# A nanobody against a GntR-type domain from Falseniella ignava

The target was an HTH gntR-type domain-containing protein from Falseniella ignava, or possibly a single domain of it.

Target sequence: MNINSHLPIYEQLKQYFKSEIVSGNLTPGQELPSRRSIAQEFKVNPNTVQRAFKELEEEHIITTDANVPSRVTEDIQIIDALRHTLLQQAMIDFYQLIQQLNISPRTALEALNEFIQQKEEKQ

Starting nanobody: QVQLVESVGGLVQPGDSLRLSCAASGPPYFRYGFAWFRQVPGKEREFVSHIRGDRNTEYADSVEGRFTISRDSAKRTVYLQMNTLAPEDTAAYYCAAALARYPYEEFLTGDASWGQGTLVTVSS

A model of the two together, with the target as the first chain:
């Protein structure tokens, strides 16, 4: 997501929460901190947090009931679909990059496989 | 780095209850899972309980039904309520934290943060 992009702060917050949710650092149904608490933690305007949360809610990634804190969706299918979407976008960006670098898709696949094997062995 | 401080443990009688607390400070608390482990001298630390999010809890078979893990996000505190204590529960109890995506099996080998431990003694 950070290929020299100058994304608005609310979009960066959206991407942060999406990443935390698909990775499992925020679990299904988990209560989110208050918008004020998040604004203080990340040193951003509360209205920016409110916008990010409103858009996450419109995408069904979080839920908000009256008089209760927002929660991560309990719907694992939504989380799985989000993970797939994020991966697909990453693959699109990767493919565009290798074309710009004049690297064949076959060579790129071999390089990626080698890189992944090295990371798994190191862990 | 998440920093963890356990409450003072204690000496209790069989059948008694005791509640341990663990204060967490440092980076964003809400992305962490918290666990309790215990250690008898001469043995490795063993899993007791793990909580991810508000309600995703797991327990070792030996304590399930007797112990309850919980957390209070406003106080940034994790609790272990220990009921029906037996001499076999005598151990040093450790609070631990790792990112919530990690299962408790990875706490001993991964990048978990640990408290200093607190001794709980159940008289025989």
């Amino acid at each position: 997501m950070n290929i020299n992009s100058h994304l608005p702060i609310y979009e960066q917050l959206k991407q942060y929460f999406k990443s935390e949710i698909v990775s499992g650092n925020l679990t299904p149904g988990q209560e989110l901190p208050s918008r004020r608490s998040i604004a203080q933690e990340f040193k951003v305007n509360p209205n920016t947090v409110q916008r990010a949360f409103k858009e996450l809610e419109e995408e069904h990634i979080i839920t908000t009931d009256a008089n209760v804190p927002s929660r991560v969706t309990e719907d694992i299918q939504i989380i799985d679909a989000l993970r797939h979407t994020l991966l697909q976008q990453a693959m699109i960006d990767f493919y565009q990059l290798i074309q710009q670098l004049n690297i064949s898709p076959r060579t790129a696949l071999e390089a990626l496989n080698e890189f992944i094997q090295q990371k798994e062995e190191k862990q | 780095q998440v920093q963890l401080v356990e409450s003072v443990g204690g000496l209790v009688q069989p059948g008694d209850s005791l509640r341990l607390s663990c204060a967490a400070s440092g980076p964003p608390y809400f992305r962490y899972g918290f666990a309790w482990f215990r250690q008898v001298p001469g043995k490795e630390r063993e899993f007791v309980s793990h909580i991810r999010g508000d309600r995703n809890t797991e327990y070792a078979d030996s304590v399930e039904g007797r112990f309850t893990i919980s957390r209070d996000s406003a106080k940034r505190t994790v609790y272990l309520q220990m009921n029906t204590l037996a001499p076999e529960d005598t151990a040093a109890y450790y609070c631990a934290a790792a990112l919530a995506r990690y299962p408790y099996e990875e706490f001993l080998t991964g990048d978990a943060s640990w408290g200093q431990g607190t001794l709980v003694t159940v008289s025989s």

The site centred on a target loop running from Gly24 to Pro33, bordered by the helical residues Tyr16, Phe17, Glu20, Ser23, Glu41 and Phe42. Numbering is sequential along each chain and follows no antibody scheme. All structures and binding outcomes here were computed, and none came from an assay.

## Step 1: D54N/L99P/E105S

Three binder replacements came together. Asp54 in CDR2 formed a salt bridge with target Arg71 but lay near the like-charged target Glu31. In CDR3, Leu99 rested against target Asn25, and Glu105 had no lasting contact.

The variant ranked better and became the running best. Asn54 packed and hydrogen-bonded against target Thr27, Pro99 only grazed Asn25, and Ser105 stayed out of the interface. Binder Arg31 gained contact with Asn25, and binder Arg55 no longer faced the like charge of Arg71. A neutral amide plausibly suited this mixed-charge patch, although no single replacement could be credited.

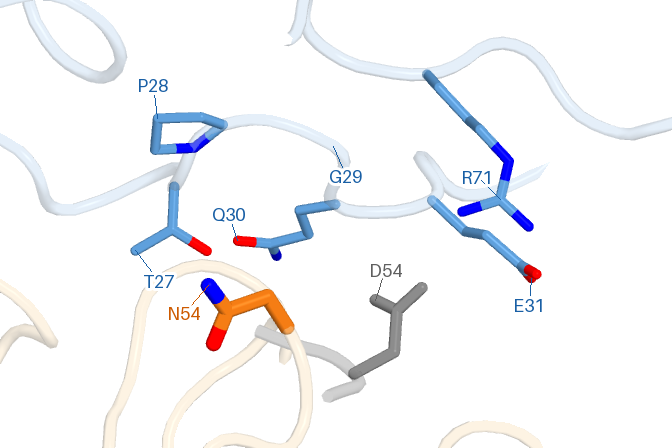
D54N is shown near target Thr27, Glu31 and Arg71, with the old side chain gray, the new one orange and target residues blue. The close-ups each come from a single predicted structure, whose polar contacts are dashed; some don't hold up in repeat predictions, and the text doesn't count them.

## Step 2: R31K

Binder Arg31 in CDR1, which paired with target Glu20 and leaned on target Asn25, was replaced by lysine.

The result ranked far worse, and no reliable binding pose emerged. Since lysine kept the charge, the reach and flat, multiply hydrogen-bonding guanidinium of arginine probably mattered too.

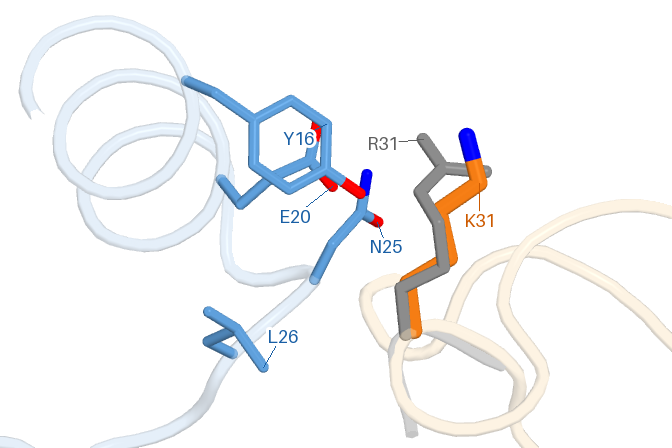
R31K is shown with target Tyr16, Glu20, Asn25 and Leu26.

## Step 3: G53L

Leucine replaced binder Gly53 in CDR2, which only brushed target Thr27 and Gln30.

This was predicted to be very harmful, leaving the nanobody without a well-defined placement. There may have been no room for the side chain, or CDR2 may have needed a backbone shape that favors glycine.

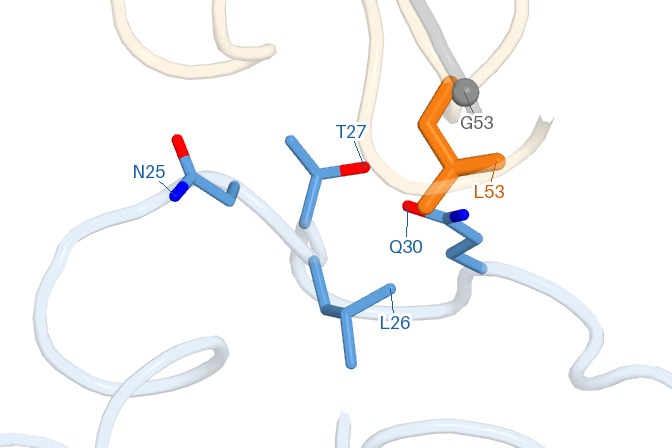
G53L is overlaid on the earlier design's pose, beside target Thr27 and Gln30.

## Step 4: G110V

Binder Gly110 in CDR3, which had no persistent contact with the target, became valine.

The variant was a better predicted binder and took over as the running best. Val110 made no steady contact either, while binder Phe30 lost its packing on target Phe17 and binder Arg76 its salt bridge with target Glu41. The contacts did not explain the gain; valine may have stiffened CDR3.

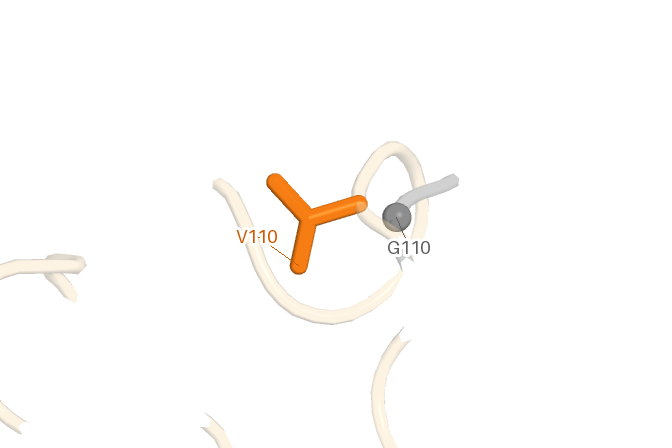
G110V is shown with no target residue near enough to draw.

## Step 5: A100L

In CDR3, binder Ala100 lay against target Asn25 and shared a backbone hydrogen bond with it. Leucine took its place.

The design ranked far worse, and its position on the target became uncertain. A bulkier side chain probably prevented the close approach that the backbone bond required.

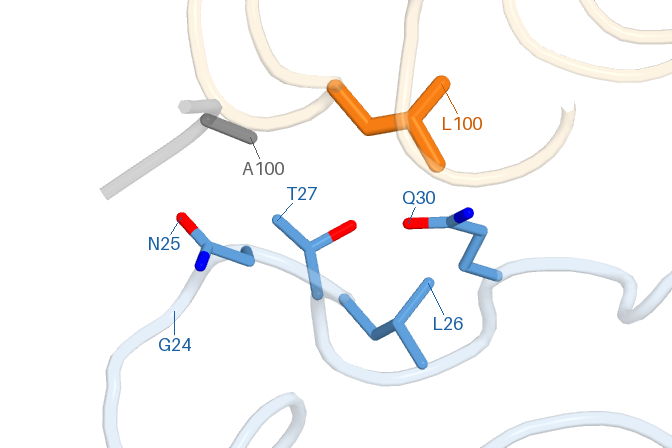
A100L is shown with target Gly24, Asn25 and Leu26.

## Step 6: R31S

Serine replaced binder Arg31, the partner of target Glu20 and Asn25.

This variant was predicted to bind much more weakly. Ser31 hydrogen-bonded to target Tyr16 and Glu20, and binder Arg76 regained its bridge to target Glu41. However, binder Phe30 lost its packing on target Leu26 and its backbone bond to target Gln30, and binder Arg52 left target Thr27. Together with the lysine result, this suggested that arginine's charge and shape jointly helped to seat CDR1.

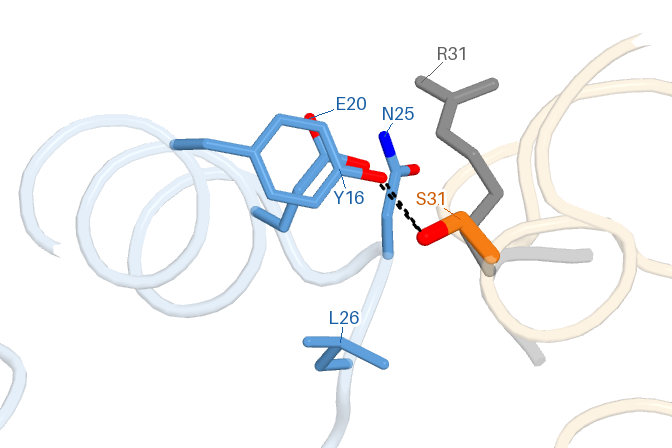
R31S is shown among target Tyr16, Glu20, Asn25 and Leu26.

## Step 7: F30L

Binder Phe30 in CDR1 nestled among target Leu26, Pro33 and Phe42, with a backbone hydrogen bond to target Gln30. It was changed to leucine.

A far poorer predicted binder resulted, with no dependable pose. Although also hydrophobic, leucine probably could not cover this patch as the broad aromatic ring did.

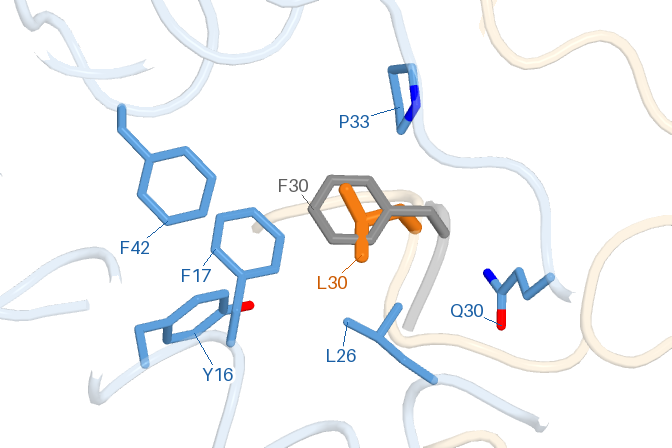
F30L is shown with target Tyr16, Leu26, Pro33 and Phe42.

## Step 8: G53A/N54D/P99L

The binder received a methyl group at position 53 and its starting residues at 54 and 99. Gly53 had skimmed target Thr27 and Gln30, and Pro99 target Asn25. Asn54 had packed on Thr27 and Gln30 and hydrogen-bonded to Thr27 and the backbone of target Pro28.

The combination ranked far worse and gave no trustworthy placement. Crowding at position 53 would agree with step 3, but the two reversions may also have contributed.

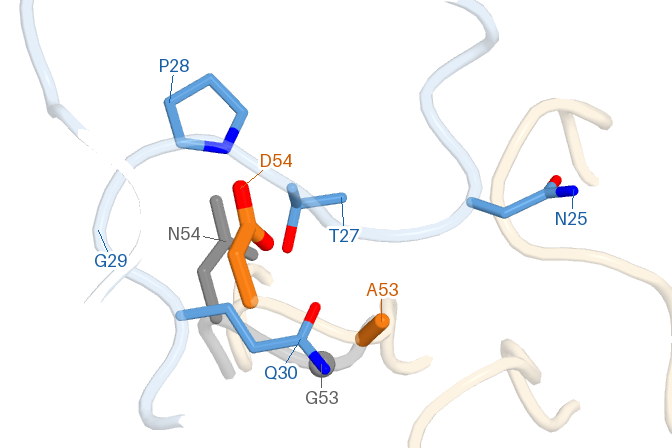
N54D and G53A are overlaid on the earlier design's pose, near target Thr27, Pro28 and Gln30.

## Step 9: N54R

Arginine replaced binder Asn54, which lay along target Thr27, Pro28 and Gln30.

The replacement was predicted to be strongly harmful. Arg54 formed a salt bridge with target Glu31 but approached target Arg71, mirroring the conflict of the original aspartate. The asparagine's hydrogen bonds disappeared, as did the packing of binder Arg52 on Thr27, although binder Phe30 regained target Phe17. The new ion pair apparently could not make up for a close, neutral fit to the loop.

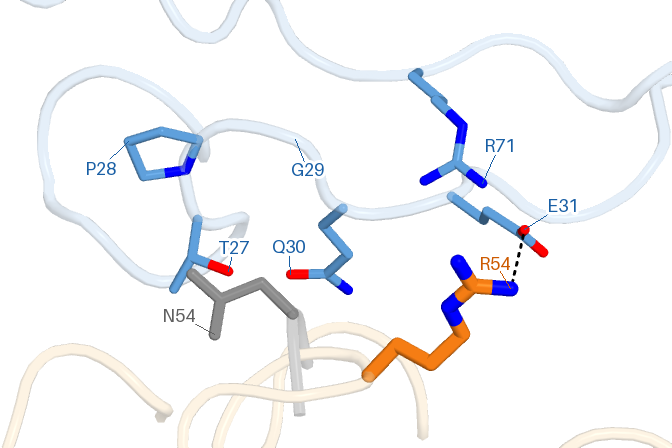
N54R is shown with target Thr27, Gln30, Glu31 and Arg71.

## Step 10: P28L/N54D/R101E

Each CDR received one replacement. Binder Pro28 had rested on target Glu41, and binder Asn54 on the target loop around Thr27. Binder Arg101 had stretched across target Ser23, Gly24 and Asn25, hydrogen-bonding to Asn25 through both backbone and side chain.

The variant ranked far worse, with no clear binding mode. Acidic residues at 54 and 101 may have disrupted both holds on the loop, but the three effects could not be separated.

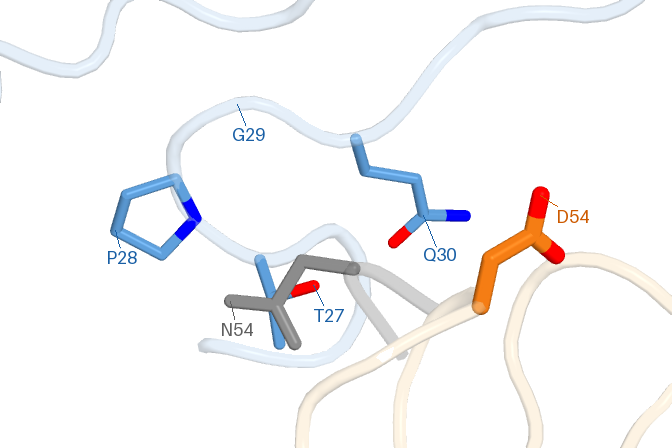
N54D is overlaid on the earlier design's pose, next to target Thr27, Pro28, Gly29 and Gln30.

## Step 11: P28M

Methionine replaced binder Pro28 in CDR1, whose only partner was target Glu41.

The design was predicted to bind more tightly and became the running best. Met28 packed on both Glu41 and target Phe42 and made a backbone hydrogen bond to Glu41. Methionine offers a flexible nonpolar chain and a backbone NH that proline lacks, and either could have helped.

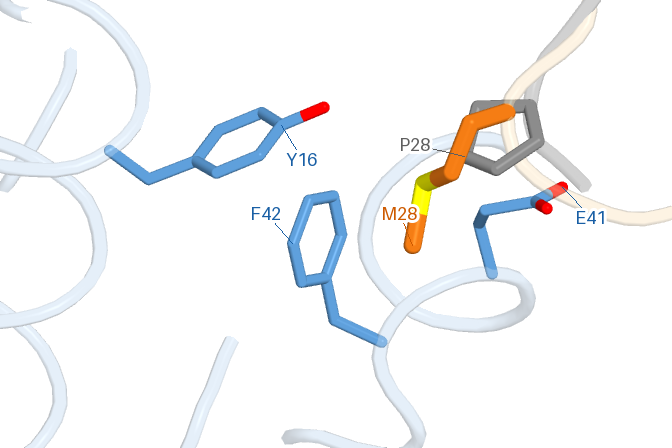
P28M is shown with target Tyr16, Glu41 and Phe42.

## Step 12: N54L/P99Y/R101T

These replacements altered binder Asn54, bonded to target Thr27 and Pro28; binder Pro99, at the fringe of target Asn25; and binder Arg101, spanning target Ser23 to Asn25.

Together they were predicted to be very harmful, and no convincing pose was found. Leucine lacks a hydrogen-bonding side chain, threonine lacks arginine's reach, and tyrosine adds bulk, so any of them might have been responsible.

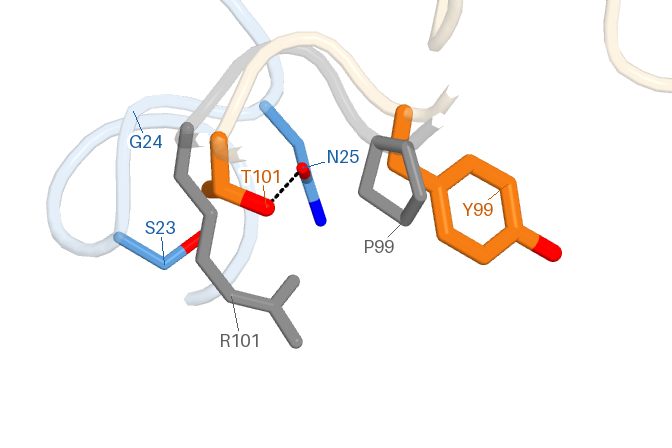
R101T and P99Y are shown beside target Ser23, Gly24 and Asn25.

## Step 13: R52G

Binder Arg52 in CDR2, which lay against target Thr27, was cut back to glycine.

The variant was a much poorer predicted binder. Gly52 held no steady contact, and binder Asn54 lost its hydrogen bonds to Thr27 and target Pro28, while binder Arg31 added packing on target Glu20. Arg52 therefore seemed to help position its neighbor as well as touching the target itself.

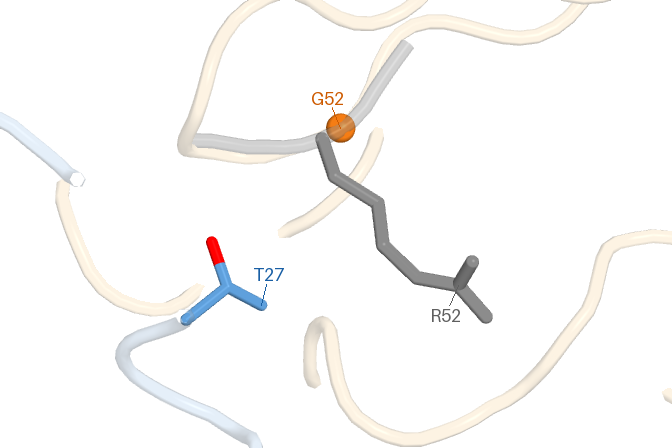
R52G is shown with target Thr27.

## Step 14: R101G

Glycine removed the side chain of binder Arg101, which covered target Ser23, Gly24 and Asn25 and hydrogen-bonded to Asn25.

On its own, this replacement ranked far worse and left the pose unresolved. The long polar side chain probably anchored CDR3, which would also fit steps 10 and 12, though glycine's flexibility may have added to the loss.

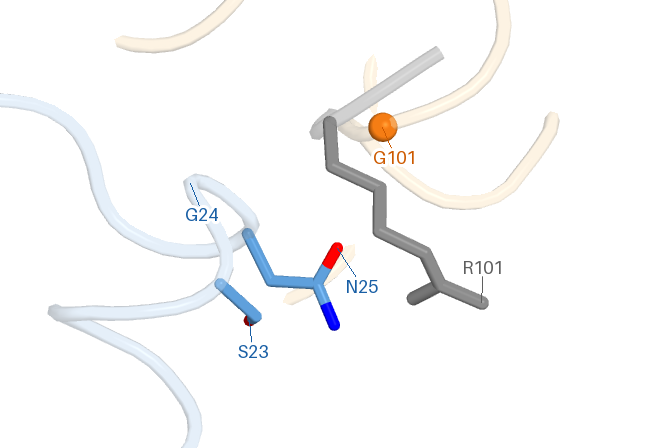
R101G is shown with target Ser23, Gly24 and Asn25.

## Step 15: L108R

Binder Leu108 in CDR3, with no regular target partner, became arginine.

The replacement was predicted to be harmless, ranking about the same, and was not carried forward. Arg108 also stayed clear of the target, which probably explained the tolerance.

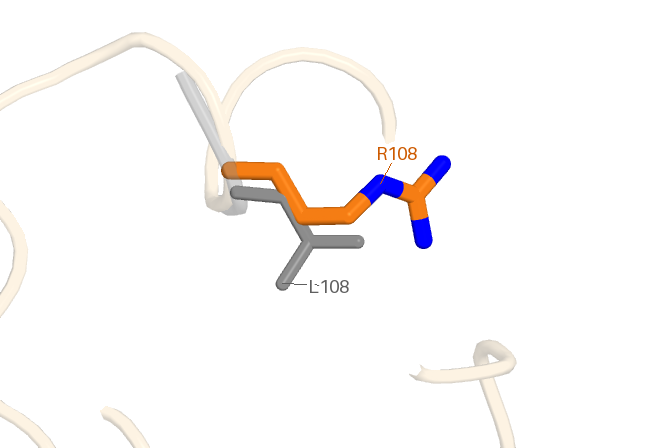
L108R is shown with no target residue within drawing range.

## The best design and what the target favored

The design from step 11 was the best overall. It carried P28M/D54N/L99P/E105S/G110V and ranked far better than the start, with a confidently predicted interface.

Final nanobody: QVQLVESVGGLVQPGDSLRLSCAASGPMYFRYGFAWFRQVPGKEREFVSHIRGNRNTEYADSVEGRFTISRDSAKRTVYLQMNTLAPEDTAAYYCAAAPARYPYSEFLTVDASWGQGTLVTVSS

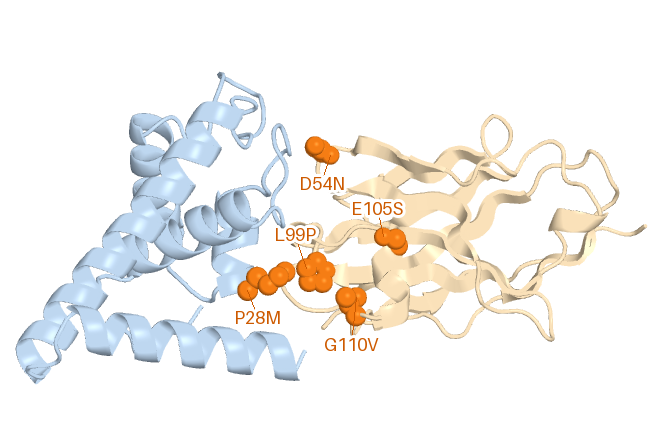
The final complex is shown with the target pale blue, the binder pale orange and the side chains that differ from the start as orange spheres.

In CDR1, the predictions favored aromatic Phe30 against target Tyr16, Leu26 and Pro33, arginine at 31 opposite target Glu20, and methionine over proline at 28 beside target Glu41 and Phe42. The salt bridge from binder framework Arg76 to Glu41 appeared in the final model but came and went without tracking the outcomes.

Along the target loop, they favored binder Arg52 and neutral, hydrogen-bonding Asn54 at target Thr27, with glycine between them. At target Asn25, they favored small Ala100 next to long, polar Arg101. Away from the interface, binder position 110 did better with valine than glycine, and 108 accepted leucine or arginine.

The predictions argued against bulk at binder positions 53 and 100, charge at 54, and shorter side chains at 30, 31, 52 and 101, even where, at 30 and 31, the replacement preserved hydrophobicity or charge.